# Fitting a minibinder to a four helix bundle protein

The binder covers a helical face of a four helix bundle protein from a Myxococcales bacterium. Leucine, isoleucine, alanine and methionine give this surface a nonpolar strip, bordered by acidic side chains and arginines. The minibinder, 67 residues long, meets it mainly through its second and third helices and nearby loops.

Target sequence: MLKIYSDMLDWLEQLADIIERISRHDPDLARQLRRASRSVILNTAEGMDARGRNKPAKYTLALGEMRESWAALEVSVRLRYIAPLDAAFEDRSQKIIGTLYRLAHSHSR

Starting binder: MEEEVEYTAEDYEALRKVLREAGIKEEAYERIIKTLRRLFYDAPPEEAKRGLEGLLENGKFAGLKEQ

Predicted starting complex, target first:
């Protein structure tokens, strides 16, 4: 319970650190990752307040932005801008993707 | 080139008010706000505030709330 939410703040701090490390090698990729990750947060928030068909649509947008964020991270690891992601960060990231997927697809059933 | 958007004292107070209303421990405010600023440093304060509200509505900082 409490550890899950502390882990989320740790995850956000790790994400901010990673973006800054990427920016030292590829500022454009870092900017793309920062904007995509902010869009996940903003679209998720809009989905929570949305009604009807707009609700799953906002979660679908958030999911797409999360997948783009993950792709940028994978590229950064392969190009050696950053070290391989630690297991806790990767696990938390995959749980976020799974949650967004379920939210985006549960409305019509 | 990205440039930091400067937040006023009122903008920071608005973020603190959101945290207070969500029952977040005051000892965690600086950490949360600093992290938010790093992710939103080139974005308007209303975007950062909305993002923070979304995070709190998902219970993402519940472990930092008052006991």
């Amino acid at each position: 319970m409490l550890k899950i939410y502390s882990d989320m703040l740790d995850w956000l701090e790790q994400l901010a650190d990673i973006i800054e490390r990427i920016s030292r090698h590829d500022p454009d990729l870092a900017r793309q990752l920062r904007r995509a990750s902010r869009s996940v947060i903003l679209n998720t928030a809009e989905g929570m307040d949305a009604r009807g068909r707009n609700k799953p649509a906002k979660y679908t947008l958030a999911l797409g932005e999360m997948r783009e964020s993950w792709a940028a991270l994978e590229v950064s690891v392969r190009l050696r801008y950053i070290a391989p992601l630690d297991a806790a960060f990767e696990d938390r990231s995959q749980k976020i993707i799974g949650t967004l997927y379920r939210l985006a697809h549960s409305h019509s059933r | 080139m990205e440039e930091e958007v400067e937040y006023t004292a009122e903008d920071y107070e608005a973020l603190r008010k959101v945290l207070r209303e969500a029952g977040i421990k005051e000892e965690a405010y600086e950490r949360i706000i600093k992290t938010l600023r790093r992710l939103f440093y080139d974005a308007p304060p209303e975007e950062a505030k909305r993002g923070l509200e979304g995070l709190l509505e998902n219970g993402k900082f519940a472990g930092l709330k008052e006991q």

All structures and binding outcomes described here come from computation, not from measurement. Each candidate is compared with the parent sequence, meaning the best design so far, and replaces it only by ranking higher. Substitutions are always in the binder, and target residues are labelled as such.

## 1. E to R at position 57

Binder E57, in helix 3, rests against target M48 and lies near the negative charge of target D49. With arginine, predicted binding is improved. R57 keeps the methionine contact and forms a salt bridge with target D49, so the gain probably comes from turning repulsion into attraction. The substitution is carried forward.

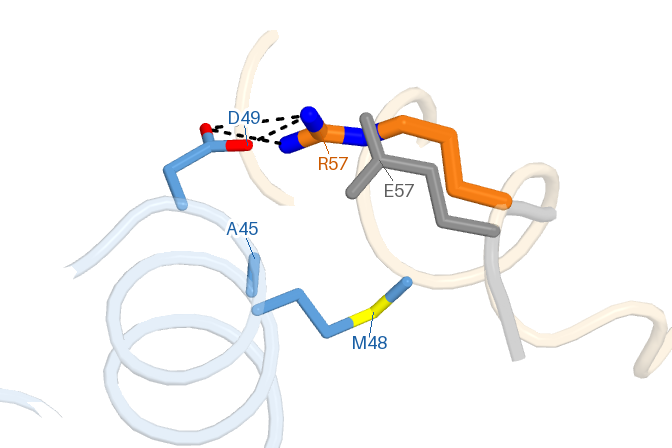
E to R at position 57, with the old side chain in gray, the new one in orange, and target A45, M48 and D49 in blue. The close-ups each come from a single predicted structure, whose polar contacts are dashed; the text counts only contacts that most of the models share.

## 2. R to F at position 31

In helix 2, binder R31 lies against target L9 and E13 and forms salt bridges with target D10 and E13. The candidate ranks far lower. The model cannot place it reliably on the target. Phenylalanine offers nonpolar surface but no charge, which suggests that pairing with these acids matters.

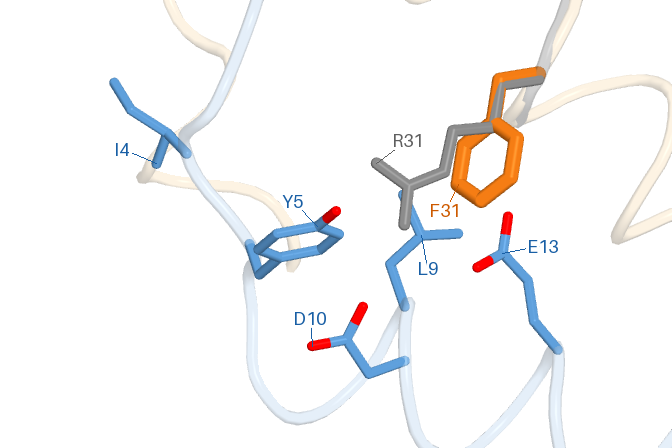
R to F at position 31, overlaid on the parent pose beside target L9, D10 and E13.

## 3. N to Q at position 58

In the parent sequence, binder N58 of helix 3 touches target M48. Glutamine makes the design more likely to bind, by the model. Q58 reaches target T44 as well as M48, and elsewhere the backbone of binder R38 gains a hydrogen bond to target R34. The extra methylene plausibly helps the amide span the gap. Q58 joins the parent sequence.

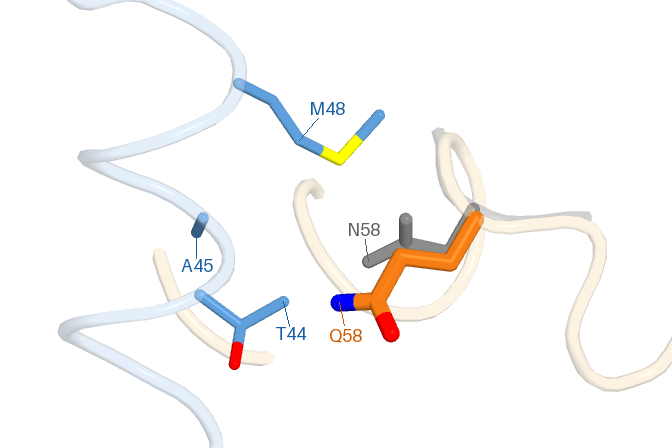
N to Q at position 58, with target T44, A45 and M48.

## 4. L to P at position 55

Binder L55 sits in helix 3, against target I41. Predicted binding is sharply reduced. Proline still touches that isoleucine, but binder R38 loses its backbone hydrogen bond to target R34, and binder A43 leaves target R38. Proline lacks the amide hydrogen that a helix uses, so it may distort the fold and disturb distant contacts.

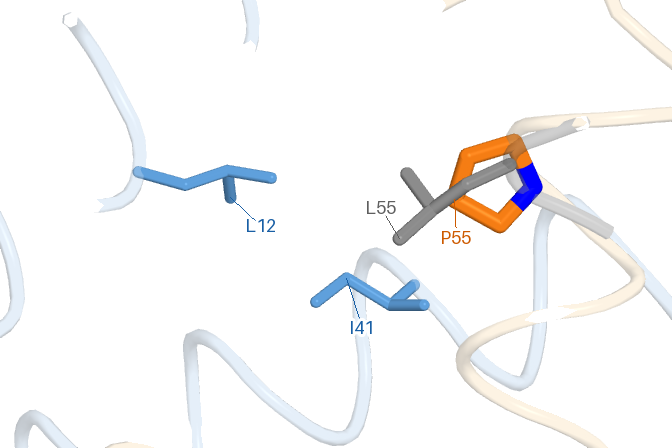
L to P at position 55, with target L12 and I41.

## 5. R to H at position 31

Histidine replaces binder R31, the salt bridge partner of target D10 and E13. This candidate falls far below the parent sequence. H31 touches target Y5 and L9 and hydrogen bonds to target E13, but the salt bridges are gone. A shorter, mostly neutral side chain apparently cannot stand in for arginine.

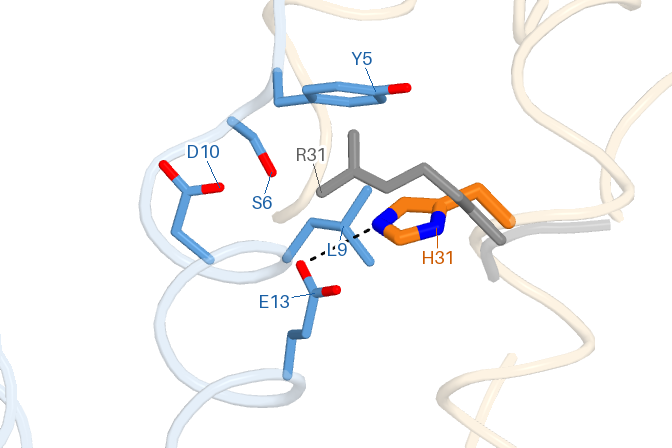
R to H at position 31, with target Y5, L9, D10 and E13.

## 6. L to Q at position 39

Binder L39, at the end of helix 2, nestles against target L12, L15 and A16, while its backbone hydrogen bonds to target R38. The model finds the candidate much less likely to bind. No dependable bound structure emerges, possibly because burying a polar amide against this nonpolar patch is costly.

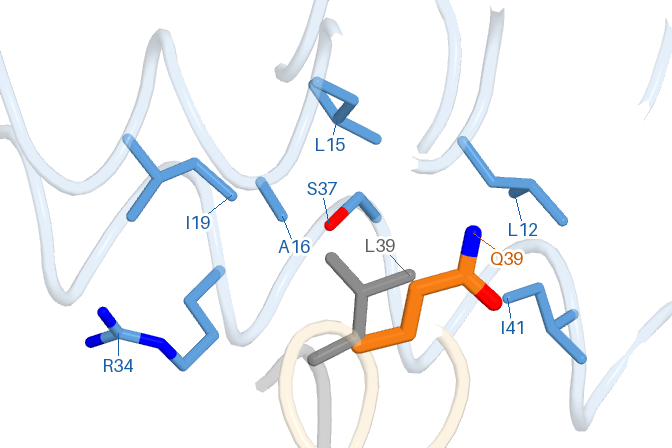
L to Q at position 39, overlaid on the parent pose beside target L12, L15 and A16.

## 7. F to W at position 40 and Y to R at position 41

In the loop after helix 2, binder F40 contacts target R38 and L42, and binder Y41 contacts target R34. The pair ranks higher, and both substitutions enter the parent sequence.

W40 lies against target R38 and I41 and hydrogen bonds to target S37, which the phenylalanine side chain cannot do. Binder R41 stays against target R34 despite their like charges. That target arginine also gains a salt bridge with binder E2, a contact with binder D42, and the backbone hydrogen bond of binder L39, which shifts from target R38. The indole's hydrogen bond is a plausible contributor, but neither substitution can be credited alone.

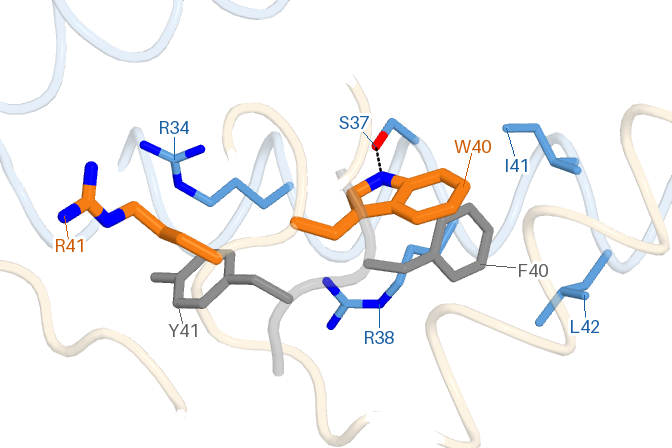
F to W at position 40 and Y to R at position 41, with target R34, S37, R38, I41 and L42.

## 8. R to E at position 31 and L to M at position 39

Binder R31 pairs with target D10 and E13, and binder L39 now touches target L15 and A16. Predicted binding is greatly reduced, and the placement of the binder becomes uncertain. Glutamate would face acids of the same charge, a likely penalty given the other results at position 31. The effect of methionine cannot be separated out.

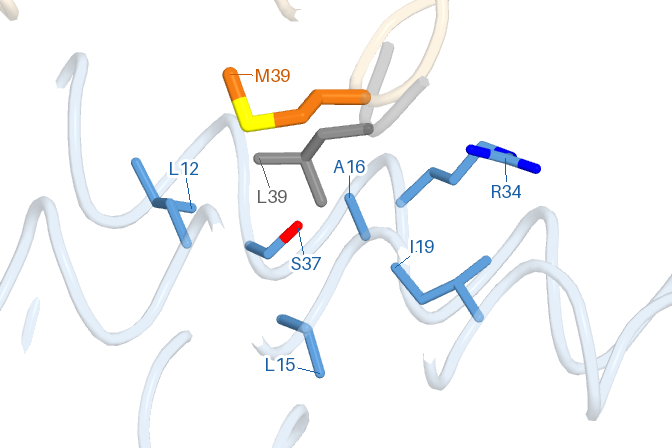
L to M at position 39, with target L12, L15, A16 and I19.

## 9. E to Q at position 2 and G to L at position 63

Both positions lie in loops. Binder E2 touches target S23 and forms a salt bridge with target R34, while binder G63 only grazes target Y5. Together the substitutions rank far lower. Q2 loses the salt bridge and merely brushes target S23, A30 and R34, while L63 meets target I4. Binder R38 and D42 also lose contacts with target R34. The lost charge, the lost flexibility of glycine, or both may be responsible.

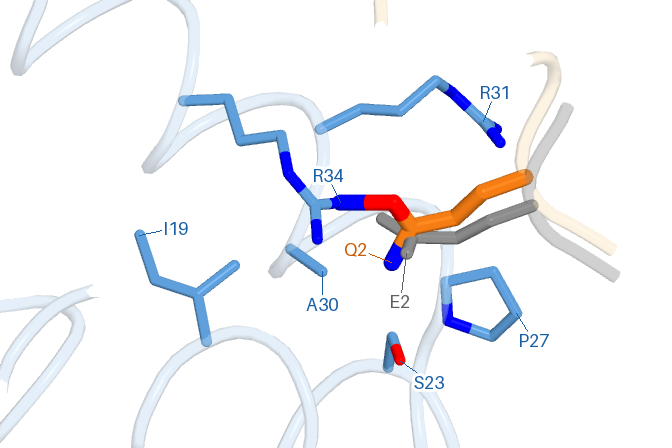
E to Q at position 2, with target S23, A30 and R34.

## 10. R to Y at position 38 and A to Q at position 43

Binder R38, in helix 2, covers target A16 and forms salt bridges with target D17 and E20. Binder A43, in the following loop, touches target R38. By the model, binding becomes much less likely. The candidate has no trustworthy pose. Removing the positive charge beside the acids is a reasonable explanation, although glutamine may also contribute.

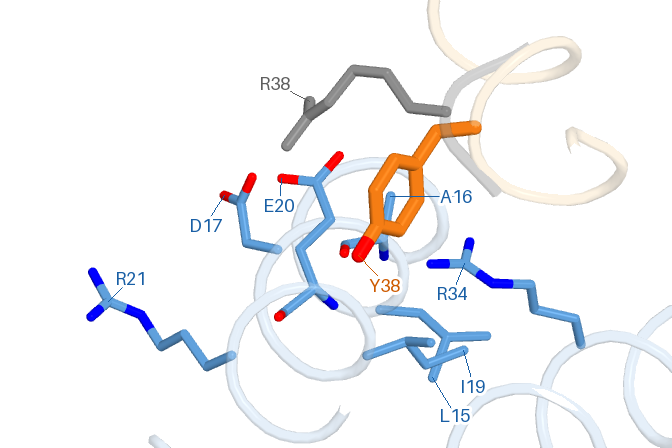
R to Y at position 38, overlaid on the parent pose beside target A16, D17 and E20.

## 11. R to L at position 38

Here binder R38, with its contacts to target A16, D17 and E20, is changed alone. Predicted binding drops steeply, and the model settles on no reliable arrangement. Leucine suits a helix and could cover the alanine, but like tyrosine it cannot form salt bridges. Charge therefore appears central at this position.

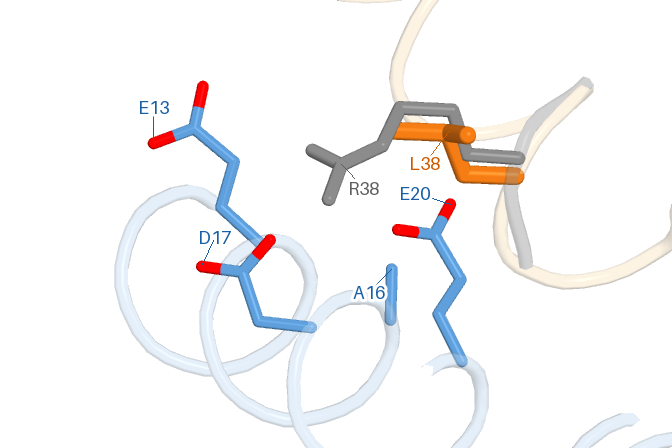
R to L at position 38, overlaid on the parent pose beside target E13, A16, D17 and E20.

## 12. E to W at position 2

Tryptophan replaces binder E2, which contacts target S23 and pairs with target R34. The candidate ranks lower. W2 makes no lasting contact with the target. As with glutamine, the salt bridge disappears, suggesting that an acid helps tether this end of the binder.

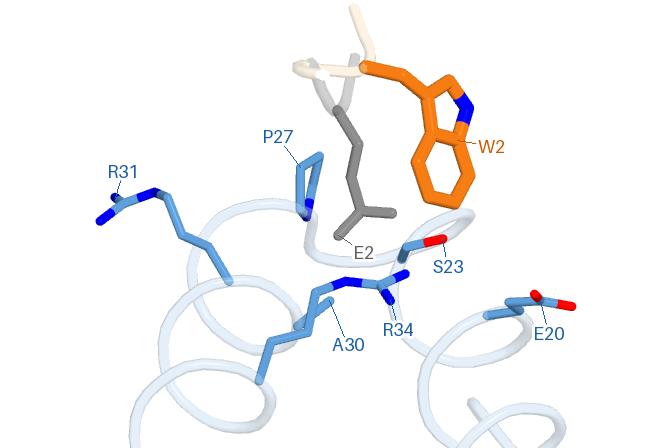
E to W at position 2, with target S23, A30 and R34.

## 13. K to R at position 25 and E to D at position 47

Binder K25, in a loop, has no persistent target contact, while binder E47 in helix 3 forms a salt bridge with target R38. Predicted binding is essentially unchanged, and the parent sequence is retained. R25 skims target L2, and the shorter D47 loses its bridge. Among other shifts, binder R50 pairs with target E46 and binder L64 meets target I4. Gains may offset losses, or these contacts may matter little.

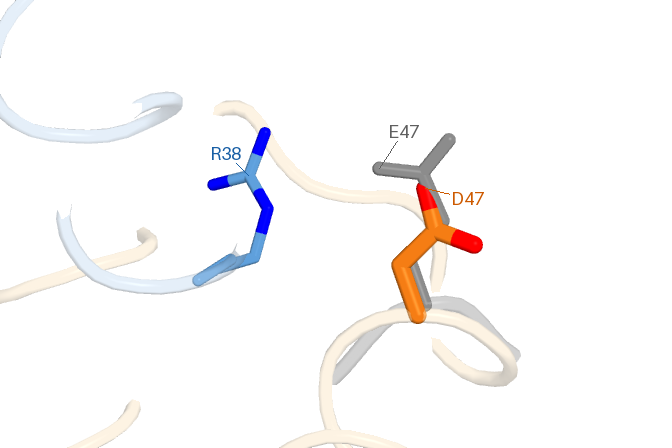
E to D at position 47, with target R38.

## 14. F to I at position 61

Binder F61, in the loop after helix 3, rests on target L9 and L12. Isoleucine reduces predicted binding. I61 contacts target M48 instead, and the losses elsewhere include binder Q58 with target M48 and binder K60 with target M8. The aromatic ring probably fits the leucine patch better than a smaller, branched side chain does.

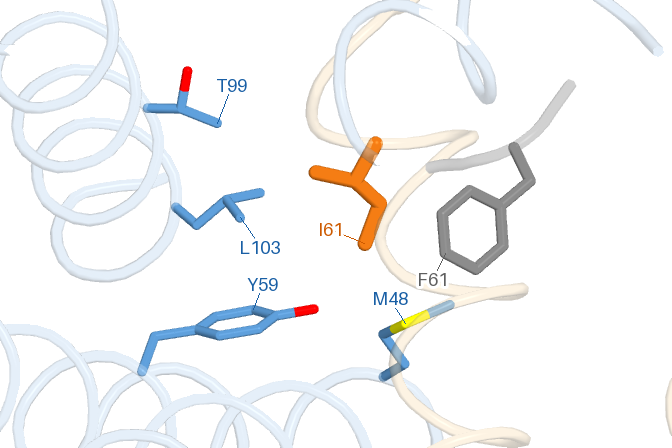
F to I at position 61, with the parent binder overlaid on the new pose beside target M48, Y59, T99 and L103.

## 15. A to D at position 43 and Q to N at position 58

Binder A43 touches target R38. Binder Q58 contacts target T44 and M48 and hydrogen bonds to the backbone of target I41. This candidate is less likely to bind, by the model. D43 gains a salt bridge with target R38, but N58 retains only target M48. The result agrees with the preference for glutamine in candidate 3, though the effect of aspartate is not isolated.

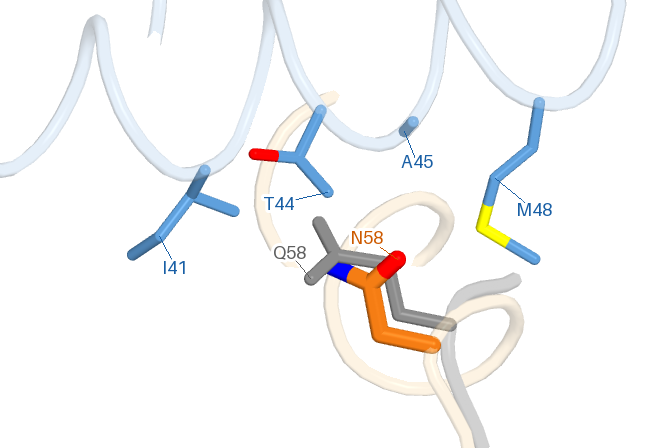
Q to N at position 58, with target I41, T44 and M48.

## 16. T to Q at position 35

From helix 2, binder T35 fits against target L9, L12 and E13. The substitution ranks far lower. Q35 keeps only target E13, and neighbouring contacts shift, with binder L39 leaving target A16. A long polar side chain seems poorly suited to a spot where the helices approach closely.

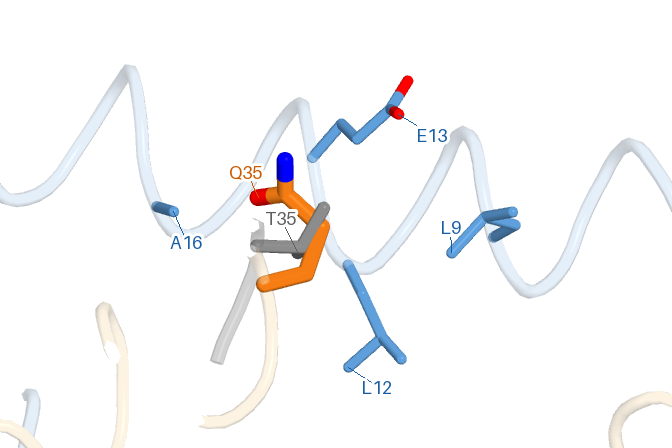
T to Q at position 35, with target L9, L12, E13 and A16.

## 17. L to G at position 64

Binder L64, in the C-terminal loop, leans on target Y5. Glycine brings a large fall in predicted binding. G64 has no stable contact, binder K60 leaves target M8, and binder F61 leaves target L9, although binder I24 and L56 now reach target Y5. Leucine may anchor the whole loop, which glycine would leave more mobile.

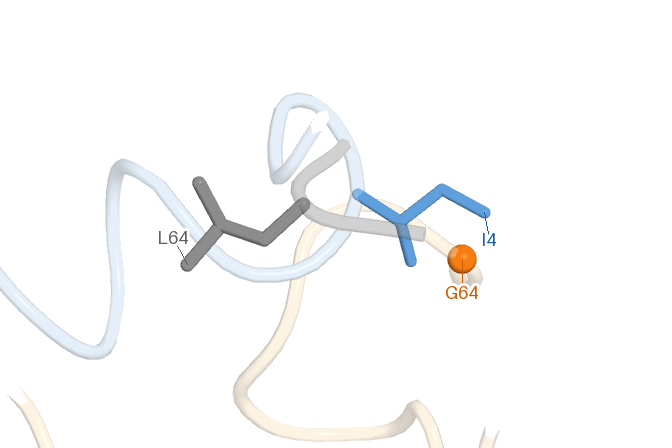
L to G at position 64, with the parent binder overlaid on the new pose beside target I4.

## 18. I to A at position 32

Binder I32, in helix 2, contacts target L9. With alanine, the model rates binding as far less likely. A32 no longer reaches the target, binder T35 loses target L9, and binder W40 loses its hydrogen bond to target S37. The bulk of isoleucine probably helps seat the helix on the nonpolar strip.

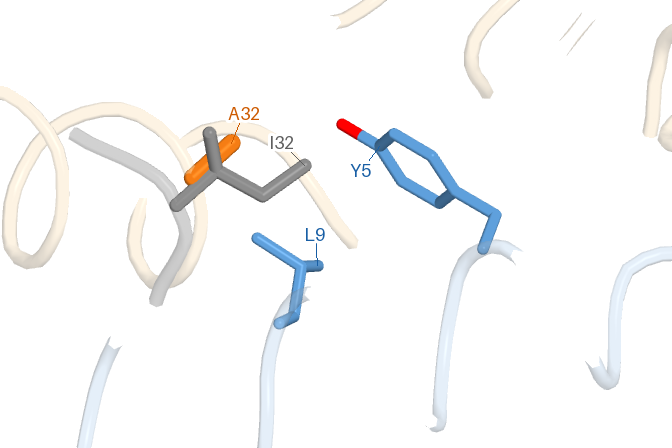
I to A at position 32, with target Y5 and L9.

## The resulting design

The best design is candidate 7, which ranks far higher than the starting binder and has a confidently predicted interface. It carries F to W at position 40, Y to R at position 41, E to R at position 57 and N to Q at position 58.

Final binder: MEEEVEYTAEDYEALRKVLREAGIKEEAYERIIKTLRRLWRDAPPEEAKRGLEGLLRQGKFAGLKEQ

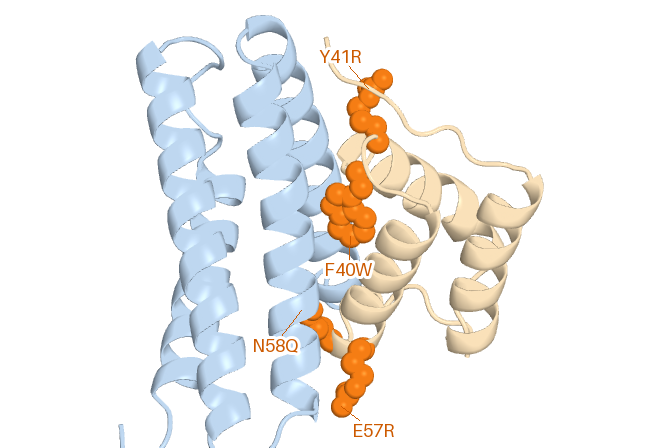
The whole final complex, with the target in pale blue, the binder in pale orange, and the side chains that differ from the start as orange spheres.

## What this target wants from a binder

The predictions favor a helix 2 that matches both the nonpolar strip and its acidic border. Binder R31 pairs with target D10 and E13, and binder R38 with target D17 and E20. Alongside them, the binder's bulky I32, compact T35 and nonpolar L39 cover target L9, L12, L15 and A16. Large hydrophobic side chains at binder positions 61 and 64 add cover over target L9, L12 and Y5.

Around this core, the model prefers an acid at binder position 2 near target R34, a positive charge at position 57 near target D49, and the reach of glutamine at position 58. Binder W40 and R41 are favored as a pair.

The predictions argue against removing the positive charge at binder positions 31 or 38, placing a long polar side chain at 35 or 39, shrinking the hydrophobic residues at 32, 61 or 64, and putting proline into helix 3 at position 55.